# Mutating a minibinder against ASB8

The target is ankyrin repeat and SOCS box protein 8 (ASB8). Its site is a largely hydrophobic surface of helices and loops near the C-terminus, approached by a 65-residue binder built from two helices and a connecting loop.

Target sequence: MVQTQMLWMATEIPHFTGQPFKNNAECVRALLESGASVNALDYNNDTPLSWAAMKGNLESVSILLDYGAEVRVINLIGQTPISRLVALLVRGLGTEKEDSCFELLHRAVGHFELRKNGTMPREVARDPQLCEKLTVLCSAPGTLKTLARYAVRRSLGLQYLPDAVKGLPLPASLKEYLLLLE

Starting binder: SEAERRRAKRERLLREAAKIVFELFALGDVGKKDPEERKEFERRAPIFERNAAELQRVLEEAAKQ

The two are predicted to dock like this:
């Protein structure tokens, strides 16, 4: 209970550590190791992953994904974690870290949609280059390989996925793919 | 012994899980070779969903061991 409340505070509040942790990502890791609920919903049905994505915090996103964070949860206003990250990108300050965060989330989700009734959000439409890129990504049905990865990761459930994948008798290259390292 | 039986069952279940993982990825590779095969893969979608559901059941049973 307390660990879960601290988990999304660690993903939502810049420099929230409250402890001897060096950064928010170390705080997130410690809370997850202590049994915090990875998919706890706040008042808007946003998860810790949704907040980490909206902040562009690559390290927190990576840790949450390692613990099986749900990537397709829809909040009360119709946003997913990747759509909240897109809102950050359209503000025109995309860093290499934020781009890497998007790439990692895209690997994890496999397939996503931003359009409402065939129309991109207004903020995206104002940036023609970003709008074209996102339209291509949303129009693709998703590579079938990435959909298989999504299905396998979801079937492994809410546990530390690097350990769970390590326990499967699979080739090393496939294990790396399942852990989003390719 | 009971410990040995549990370990053997868990190992068998993990091998079954790996087989299902390979089947899911084999379904994913078909569409790369031919655009018409992408439409055929979409017709196979129920098989994909059944394999994913079976994987989940097998992994849950293995975790109980």
């Amino acid at each position: 209970m307390v660990q879960t409340q601290m988990l999304w505070m660690a993903t939502e509040i810049p420099h929230f550590t409250g402890q001897p942790f060096k950064n928010n990502a170390e705080c997130v890791r410690a809370l997850l190791e202590s049994g915090a609920s990875v998919n706890a919903l706040d008042y808007n049905n946003d998860t810790p992953l949704s907040w980490a994505a909206m902040k562009g915090n690559l390290e927190s996103v990576s840790i949450l994904l390692d613990y099986g964070a749900e990537v397709r949860v829809i909040n009360l206003i119709g946003q997913t974690p990747i759509s909240r990250l897109v809102a950050l990108l359209v503000r025109g300050l995309g860093t290499e870290k934020e781009d890497s965060c998007f790439e990692l989330l895209h690997r994890a989700v496999g397939h996503f949609e931003l359009r409402k009734n065939g129309t991109m959000p207004r903020e995206v439409a104002r940036d023609p280059q970003l709008c074209e890129k996102l339209t291509v990504l949303c129009s693709a049905p998703g590579t079938l390989k990435t959909l298989a990865r999504y299905a396998v990761r979801r079937s492994l459930g809410l546990q530390y996925l690097p350990d769970a994948v390590k326990g499967l008798p699979l080739p090393a290259s496939l294990k790396e793919y399942l852990l989003l390292l390719e | 012994s009971e410990a040995e039986r549990r370990r053997a069952k868990r190992e068998r279940l993990l091998r079954e899980a790996a087989k299902i993982v390979f089947e899911l990825f084999a379904l994913g590779d078909v569409g790369k070779k031919d655009p018409e095969e992408r439409k055929e893969f979409e017709r196979r979608a129920p098989i994909f969903e059944r394999n994913a559901a079976e994987l989940q059941r097998v992994l849950e049973e293995a975790a109980k061991q």

All structures and binding outcomes here are computed predictions, not measurements. Each step mutates the template, the best design so far. Residues numbered up to 65 belong to the binder, and higher numbers to the target.

## Step 1: L24Y, G28W, G31M

L24 grazes A148 and V152, loop residue G28 grazes L144 and K145, and G31 has no stable contact. The modelled interface deteriorates sharply, leaving no reliable pose. Added bulk may crowd the site, or the loop may need its flexible glycines.

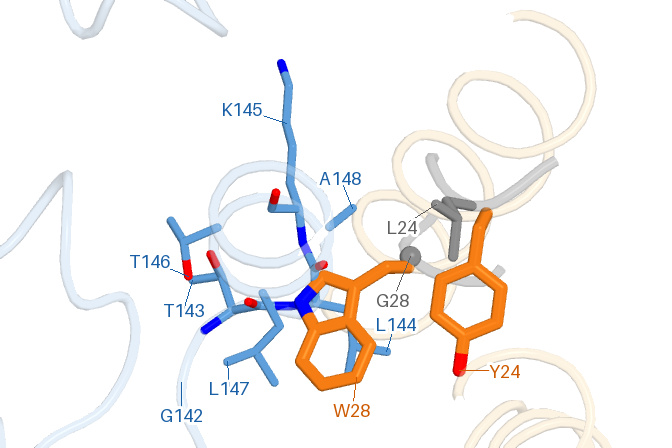
L24Y and G28W overlaid on the template pose near L144, K145 and A148, with old side chains gray, new ones orange and target residues blue. Each close-up shows one of several predicted models, with close polar atoms joined by dashes; a bond that most other predictions lack is treated as absent in the text.

## Step 2: F25Y

F25, in helix 1, nestles among K145, A148, R149, L174, Y177 and L178. With tyrosine, the modelled interface deteriorates severely and placement becomes uncertain. The pocket probably offers the added hydroxyl neither room nor a hydrogen-bond partner.

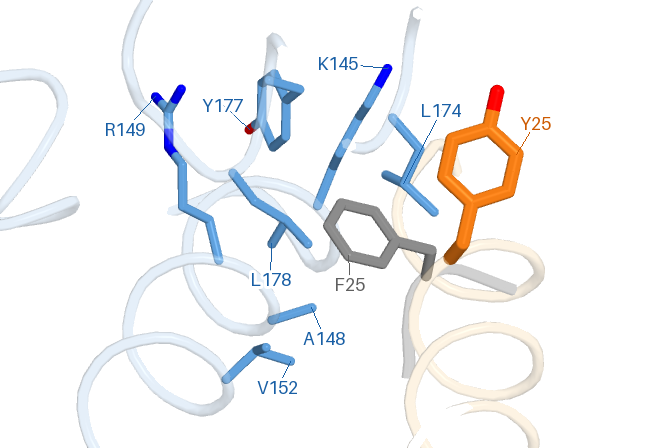
F25Y beside A148, L174, Y177 and L178.

## Step 3: L14A

L14, in helix 1, only brushes G167, L168 and P169. The modelled interface deteriorates greatly, with no dependable pose. Such light contacts do not explain the loss; leucine may support the binder's own fold.

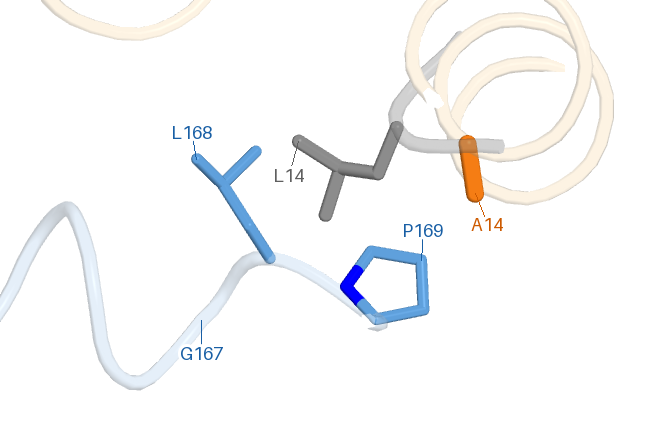
L14A overlaid on the template pose near G167, L168 and P169.

## Step 4: F22Y, R38Y, L55H

F22 rests on L170, P171 and L174. In helix 2, R38 skims P141 and L55 lies against V152 and S155. A large deterioration of the modelled interface follows, and docking is uncertain. Polar groups at hydrophobic contacts may contribute, but no mutation is isolated.

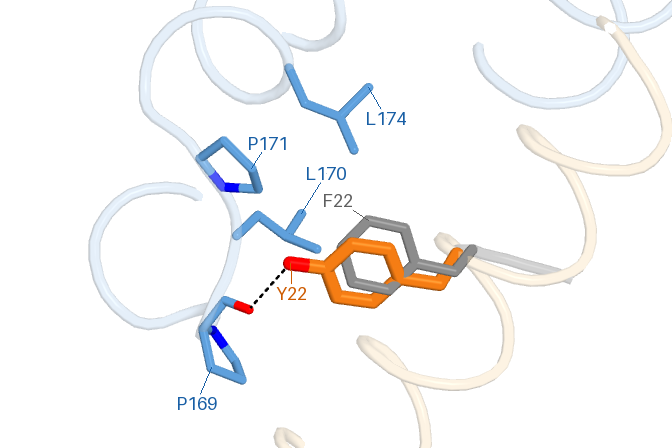
F22Y beside L170, P171 and L174.

## Step 5: A17K

A17, in helix 1, lightly touches L168. The modelled interface deteriorates markedly and the binder has no trustworthy placement. A long, charged side chain plausibly fits poorly beside this leucine.

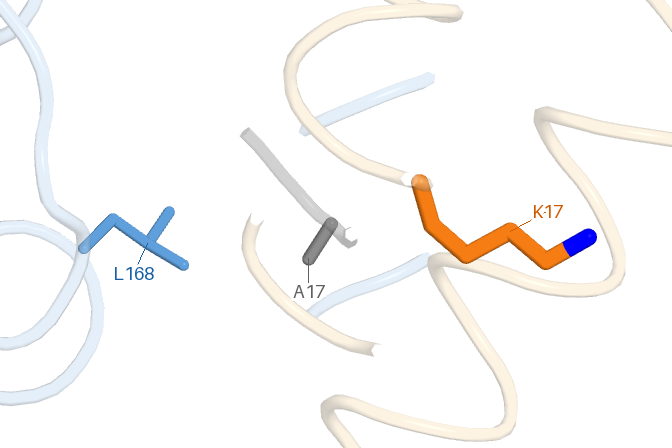
A17K overlaid on the template pose near L168.

## Step 6: L59R

L59, late in helix 2, sits against S155 and L156. Arginine makes the modelled interface deteriorate steeply, without a credible pose. It likely trades nonpolar cover of L156 for a charge that is costly to bury.

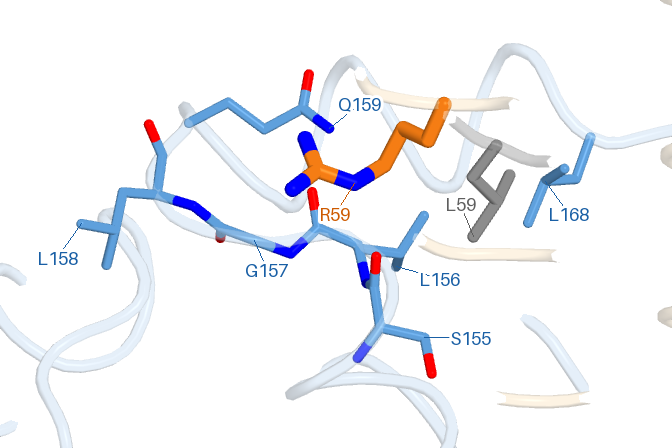
L59R overlaid on the template pose near S155 and L156.

## Step 7: F22S, F25D, G28M

F22 covers the patch around L170, F25 fills the pocket between A148 and Y177, and G28 borders L144 and K145. The modelled interface deteriorates heavily, and no clear pose emerges. Aspartate in the hydrophobic pocket is a likely cause, though the effects cannot be separated.

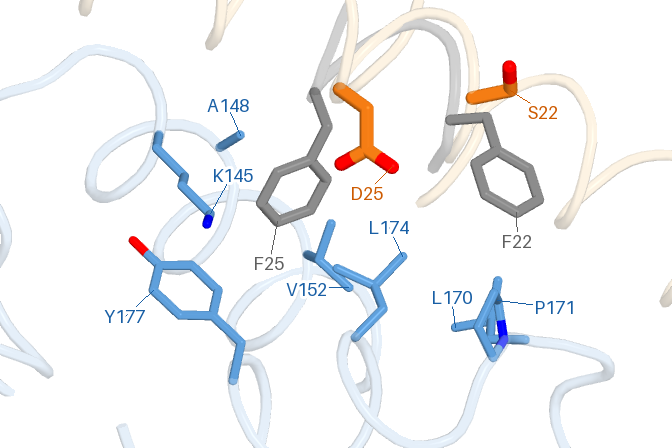
F25D and F22S overlaid on the template pose near A148, L170, L174 and Y177.

## Step 8: A18D, G28L, Q56S

A18 lies on P169, G28 grazes L144 and K145, and Q56 leans on S155 from helix 2. The modelled interface deteriorates substantially, leaving the pose unresolved. Charge against proline or bulk in the loop could be responsible.

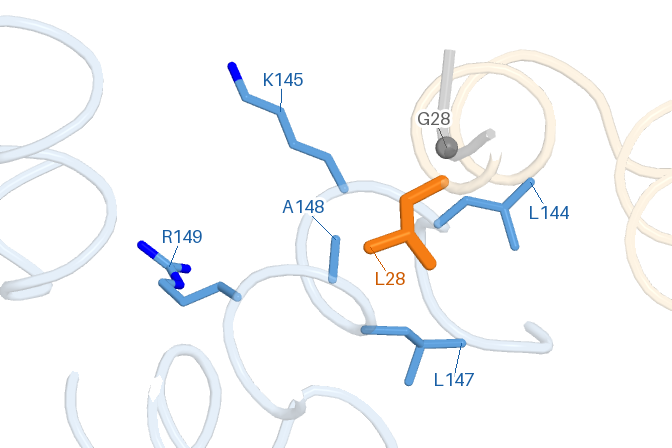
G28L overlaid on the template pose near L144, K145 and A148.

## Step 9: F25K

The F25 ring contacts L174, Y177 and L178 on one side and K145, A148 and R149 on the other. With lysine, the modelled interface deteriorates drastically and no reliable pose remains. Positive charge near K145 and R149 is probably unfavorable; together with F25Y, this suggests a need for a wholly nonpolar side chain.

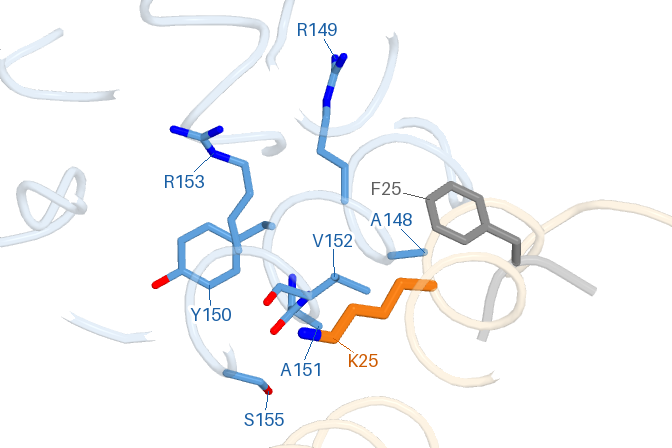
F25K overlaid on the template pose near A148, R149 and V152.

## Step 10: V21M, F41Y, Q56E

V21, in helix 1, contacts V152 and L170. In helix 2, F41 meets L144 and Q56 meets S155. The modelled interface improves, and this variant becomes the template.

M21 additionally reaches L168 and Y41 adds L147, while E56 only skims R154 and S155. In the binder's loop, L27 now contacts L144, D29 contacts K145, and G28 forms a backbone hydrogen bond with K145. Fuller hydrophobic coverage and a better-seated loop may explain the gain, which belongs to the mutations jointly.

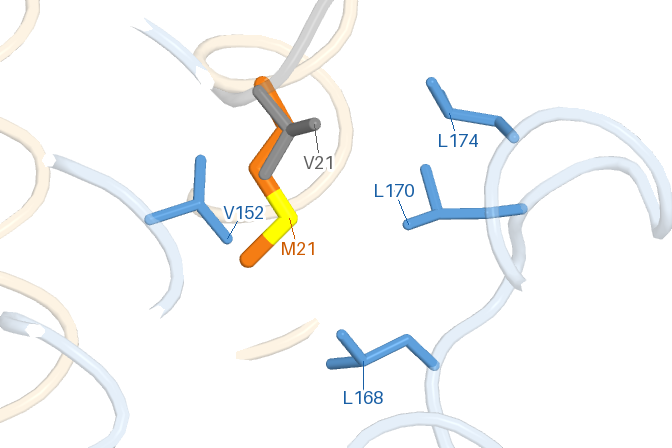
V21M beside V152, L168 and L170.

## Step 11: F22Y, Y41R, L59K

F22 contacts L170, P171 and L174, Y41 covers L144 and L147, and L59 meets S155 and L156. The modelled interface deteriorates sharply, with placement in doubt. New charges face target leucines, and L59K echoes L59R, although its own share is unknown.

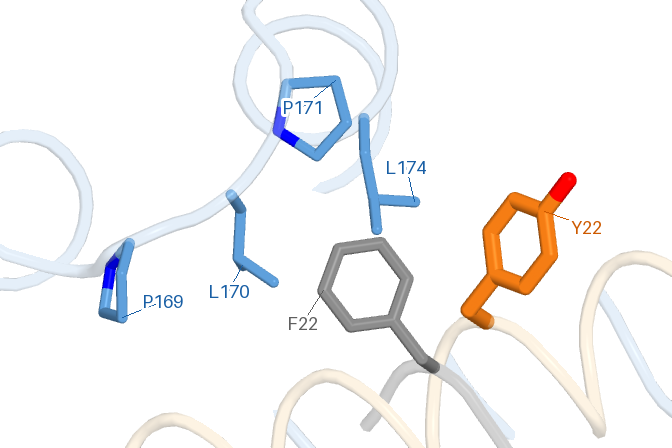
F22Y overlaid on the template pose near L170, P171 and L174.

## Step 12: L14G

L14 makes glancing contact with L168 and P169. The modelled interface deteriorates severely and yields no dependable pose. As with alanine, the contacts offer little explanation, and a structural role for leucine seems plausible.

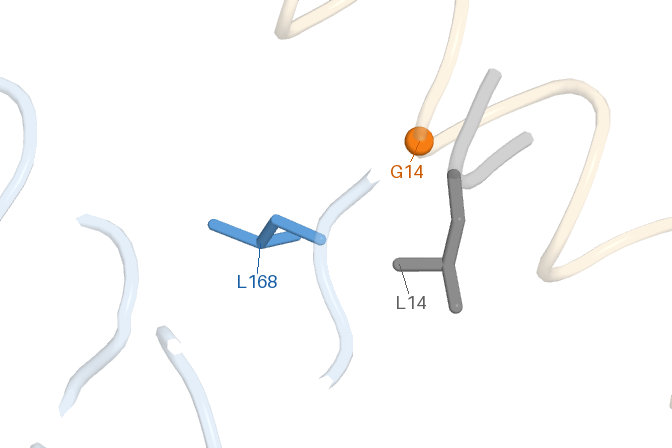
L14G overlaid on the template pose near L168.

## Step 13: K32L

K32, in the binder's loop, rests on P141. The modelled interface improves greatly, and the mutation is carried into the template. L32 keeps the P141 contact, D29 gains a hydrogen bond to T143, and L27 loses contact with L144. An uncharged, hydrophobic side chain probably suits the proline ring better and may help settle the loop.

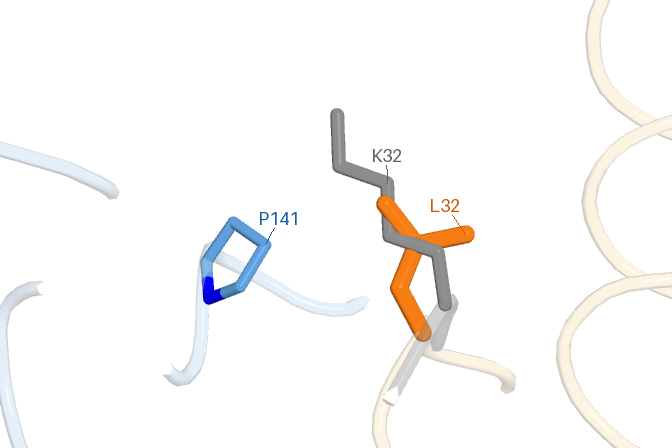
K32L beside P141.

## Step 14: V30N

V30, also in the loop, forms a backbone-to-backbone hydrogen bond with L144. The modelled interface deteriorates steeply, and the pose becomes unreliable. Asparagine could make the same bond, so branched valine may be holding the backbone in a suitable shape.

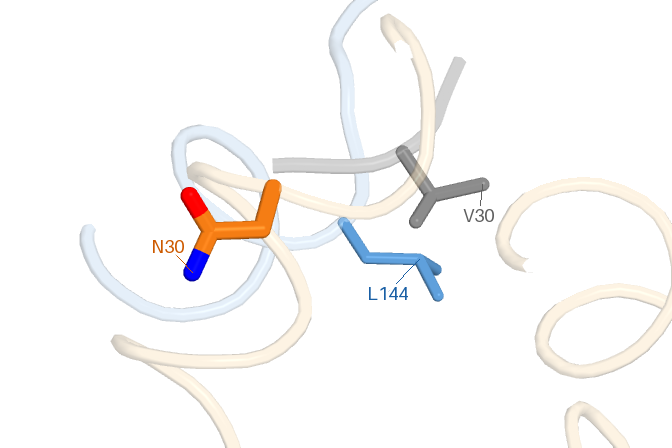
V30N overlaid on the template pose near L144.

## Step 15: A18G, M21Q, A52V

A18 sits on P169 and L170, M21 contacts V152 and L168, and A52 in helix 2 brushes A151. The modelled interface deteriorates by a wide margin.

G18 has no stable contact, Q21 exchanges L168 for a hydrogen bond to S155, and V52 still only brushes A151. F25 gains V152 and L170, and Y41 hydrogen-bonds to the G142 backbone, but D29 loses T143 and K145. The new contacts apparently cannot offset the lost packing and loop anchoring.

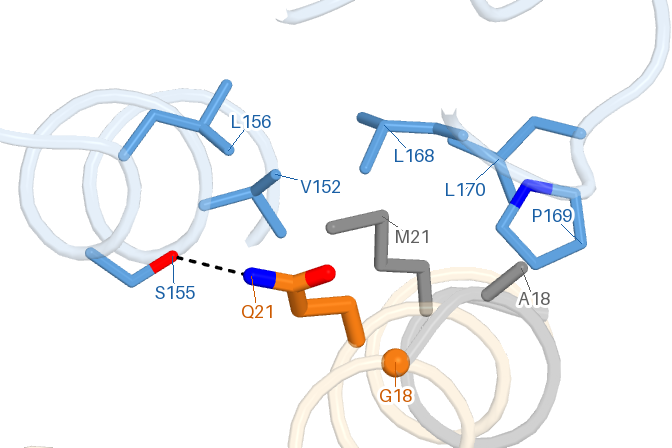
M21Q and A18G near V152, S155, L168 and P169.

## Step 16: L14A, A18S, Y41A

L14 grazes L168 and P169, A18 lies on P169 and L170, and Y41 covers L144. The modelled interface deteriorates heavily, with no credible placement. L14A was damaging alone in step 3 and may suffice here, so little can be concluded about the others.

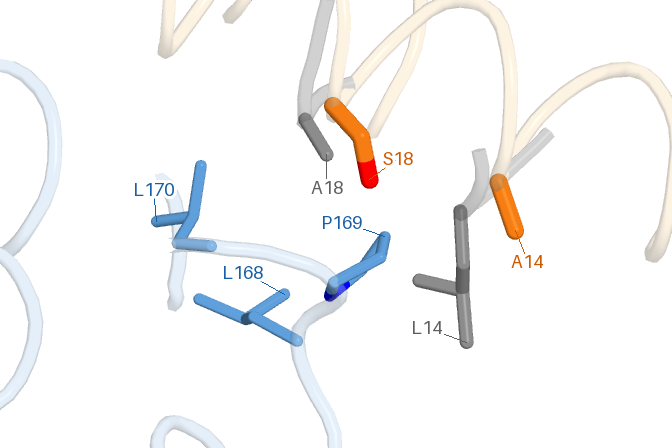
A18S and L14A near L168, P169 and L170.

## Step 17: L32M

L32 lies against P141. The modelled interface is essentially unchanged, and the template keeps leucine. M32 retains the contact, while L14 settles onto L168. Either hydrophobic side chain appears adequate for covering the proline.

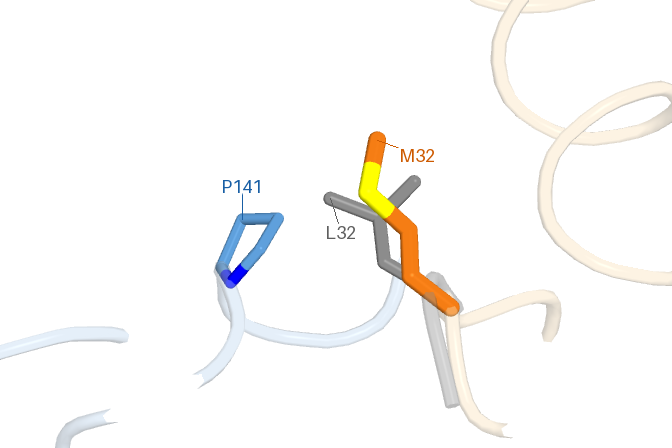
L32M beside P141.

## Step 18: R10K, A18G, F22K

R10, in helix 1, has no stable target contact, A18 rests on P169 and L170, and F22 covers L170 and P171. The modelled interface holds about level, and the template is retained.

K10 remains free, G18 only grazes P169 and L170, and K22 still contacts L170, perhaps through its aliphatic stem. This tolerance suggests that changes at positions 18 and 22 need not have caused the earlier combined losses.

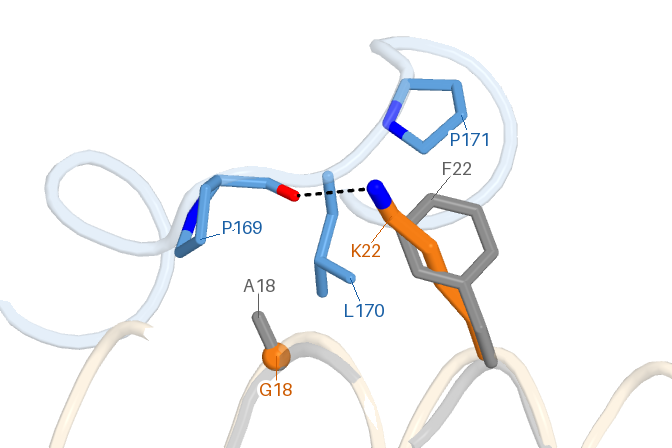
F22K and A18G near P169, L170 and P171.

## What the target wants from a binder

The best design comes from step 13 and carries V21M, K32L, F41Y and Q56E. Its modelled interface is confidently placed and greatly improved over the start.

Final binder: SEAERRRAKRERLLREAAKIMFELFALGDVGLKDPEERKEYERRAPIFERNAAELERVLEEAAKQ

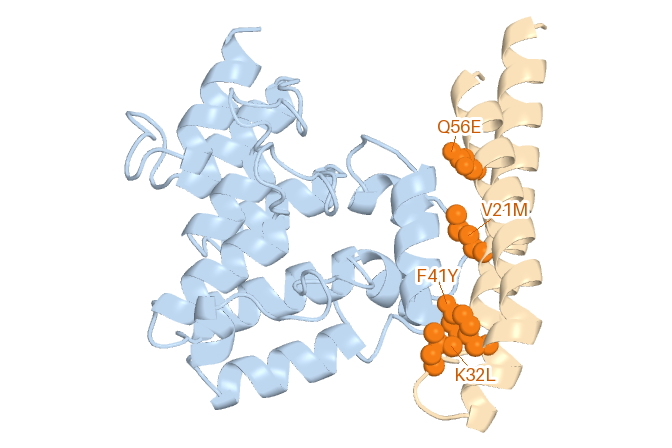
The final complex, with the target pale blue, the binder pale orange and side chains that differ from the start as orange spheres.

The predictions favor a hydrophobic face centered on F25, in the pocket lined by A148, L174, Y177 and L178. Nearby, M21 covers V152 and L168. From helix 2, aromatic Y41 and F48 meet L144, while L55 and L59 cover V152, S155 and L156. Of these, only positions 25 and 59 are tested singly.

In the loop, they favor leucine or methionine at position 32 against P141, valine at 30 with its backbone bonded to L144, and a hydrogen bond from D29 to T143. Positions 18 and 22 appear more forgiving, at least in the combination of step 18.

The changes to avoid are polar or charged groups at 25, positive charge at 17, 32 or 59, asparagine at 30, and shortening L14 despite its faint contact. Bulky replacements for G28 are also suspect, although they appear only alongside other mutations.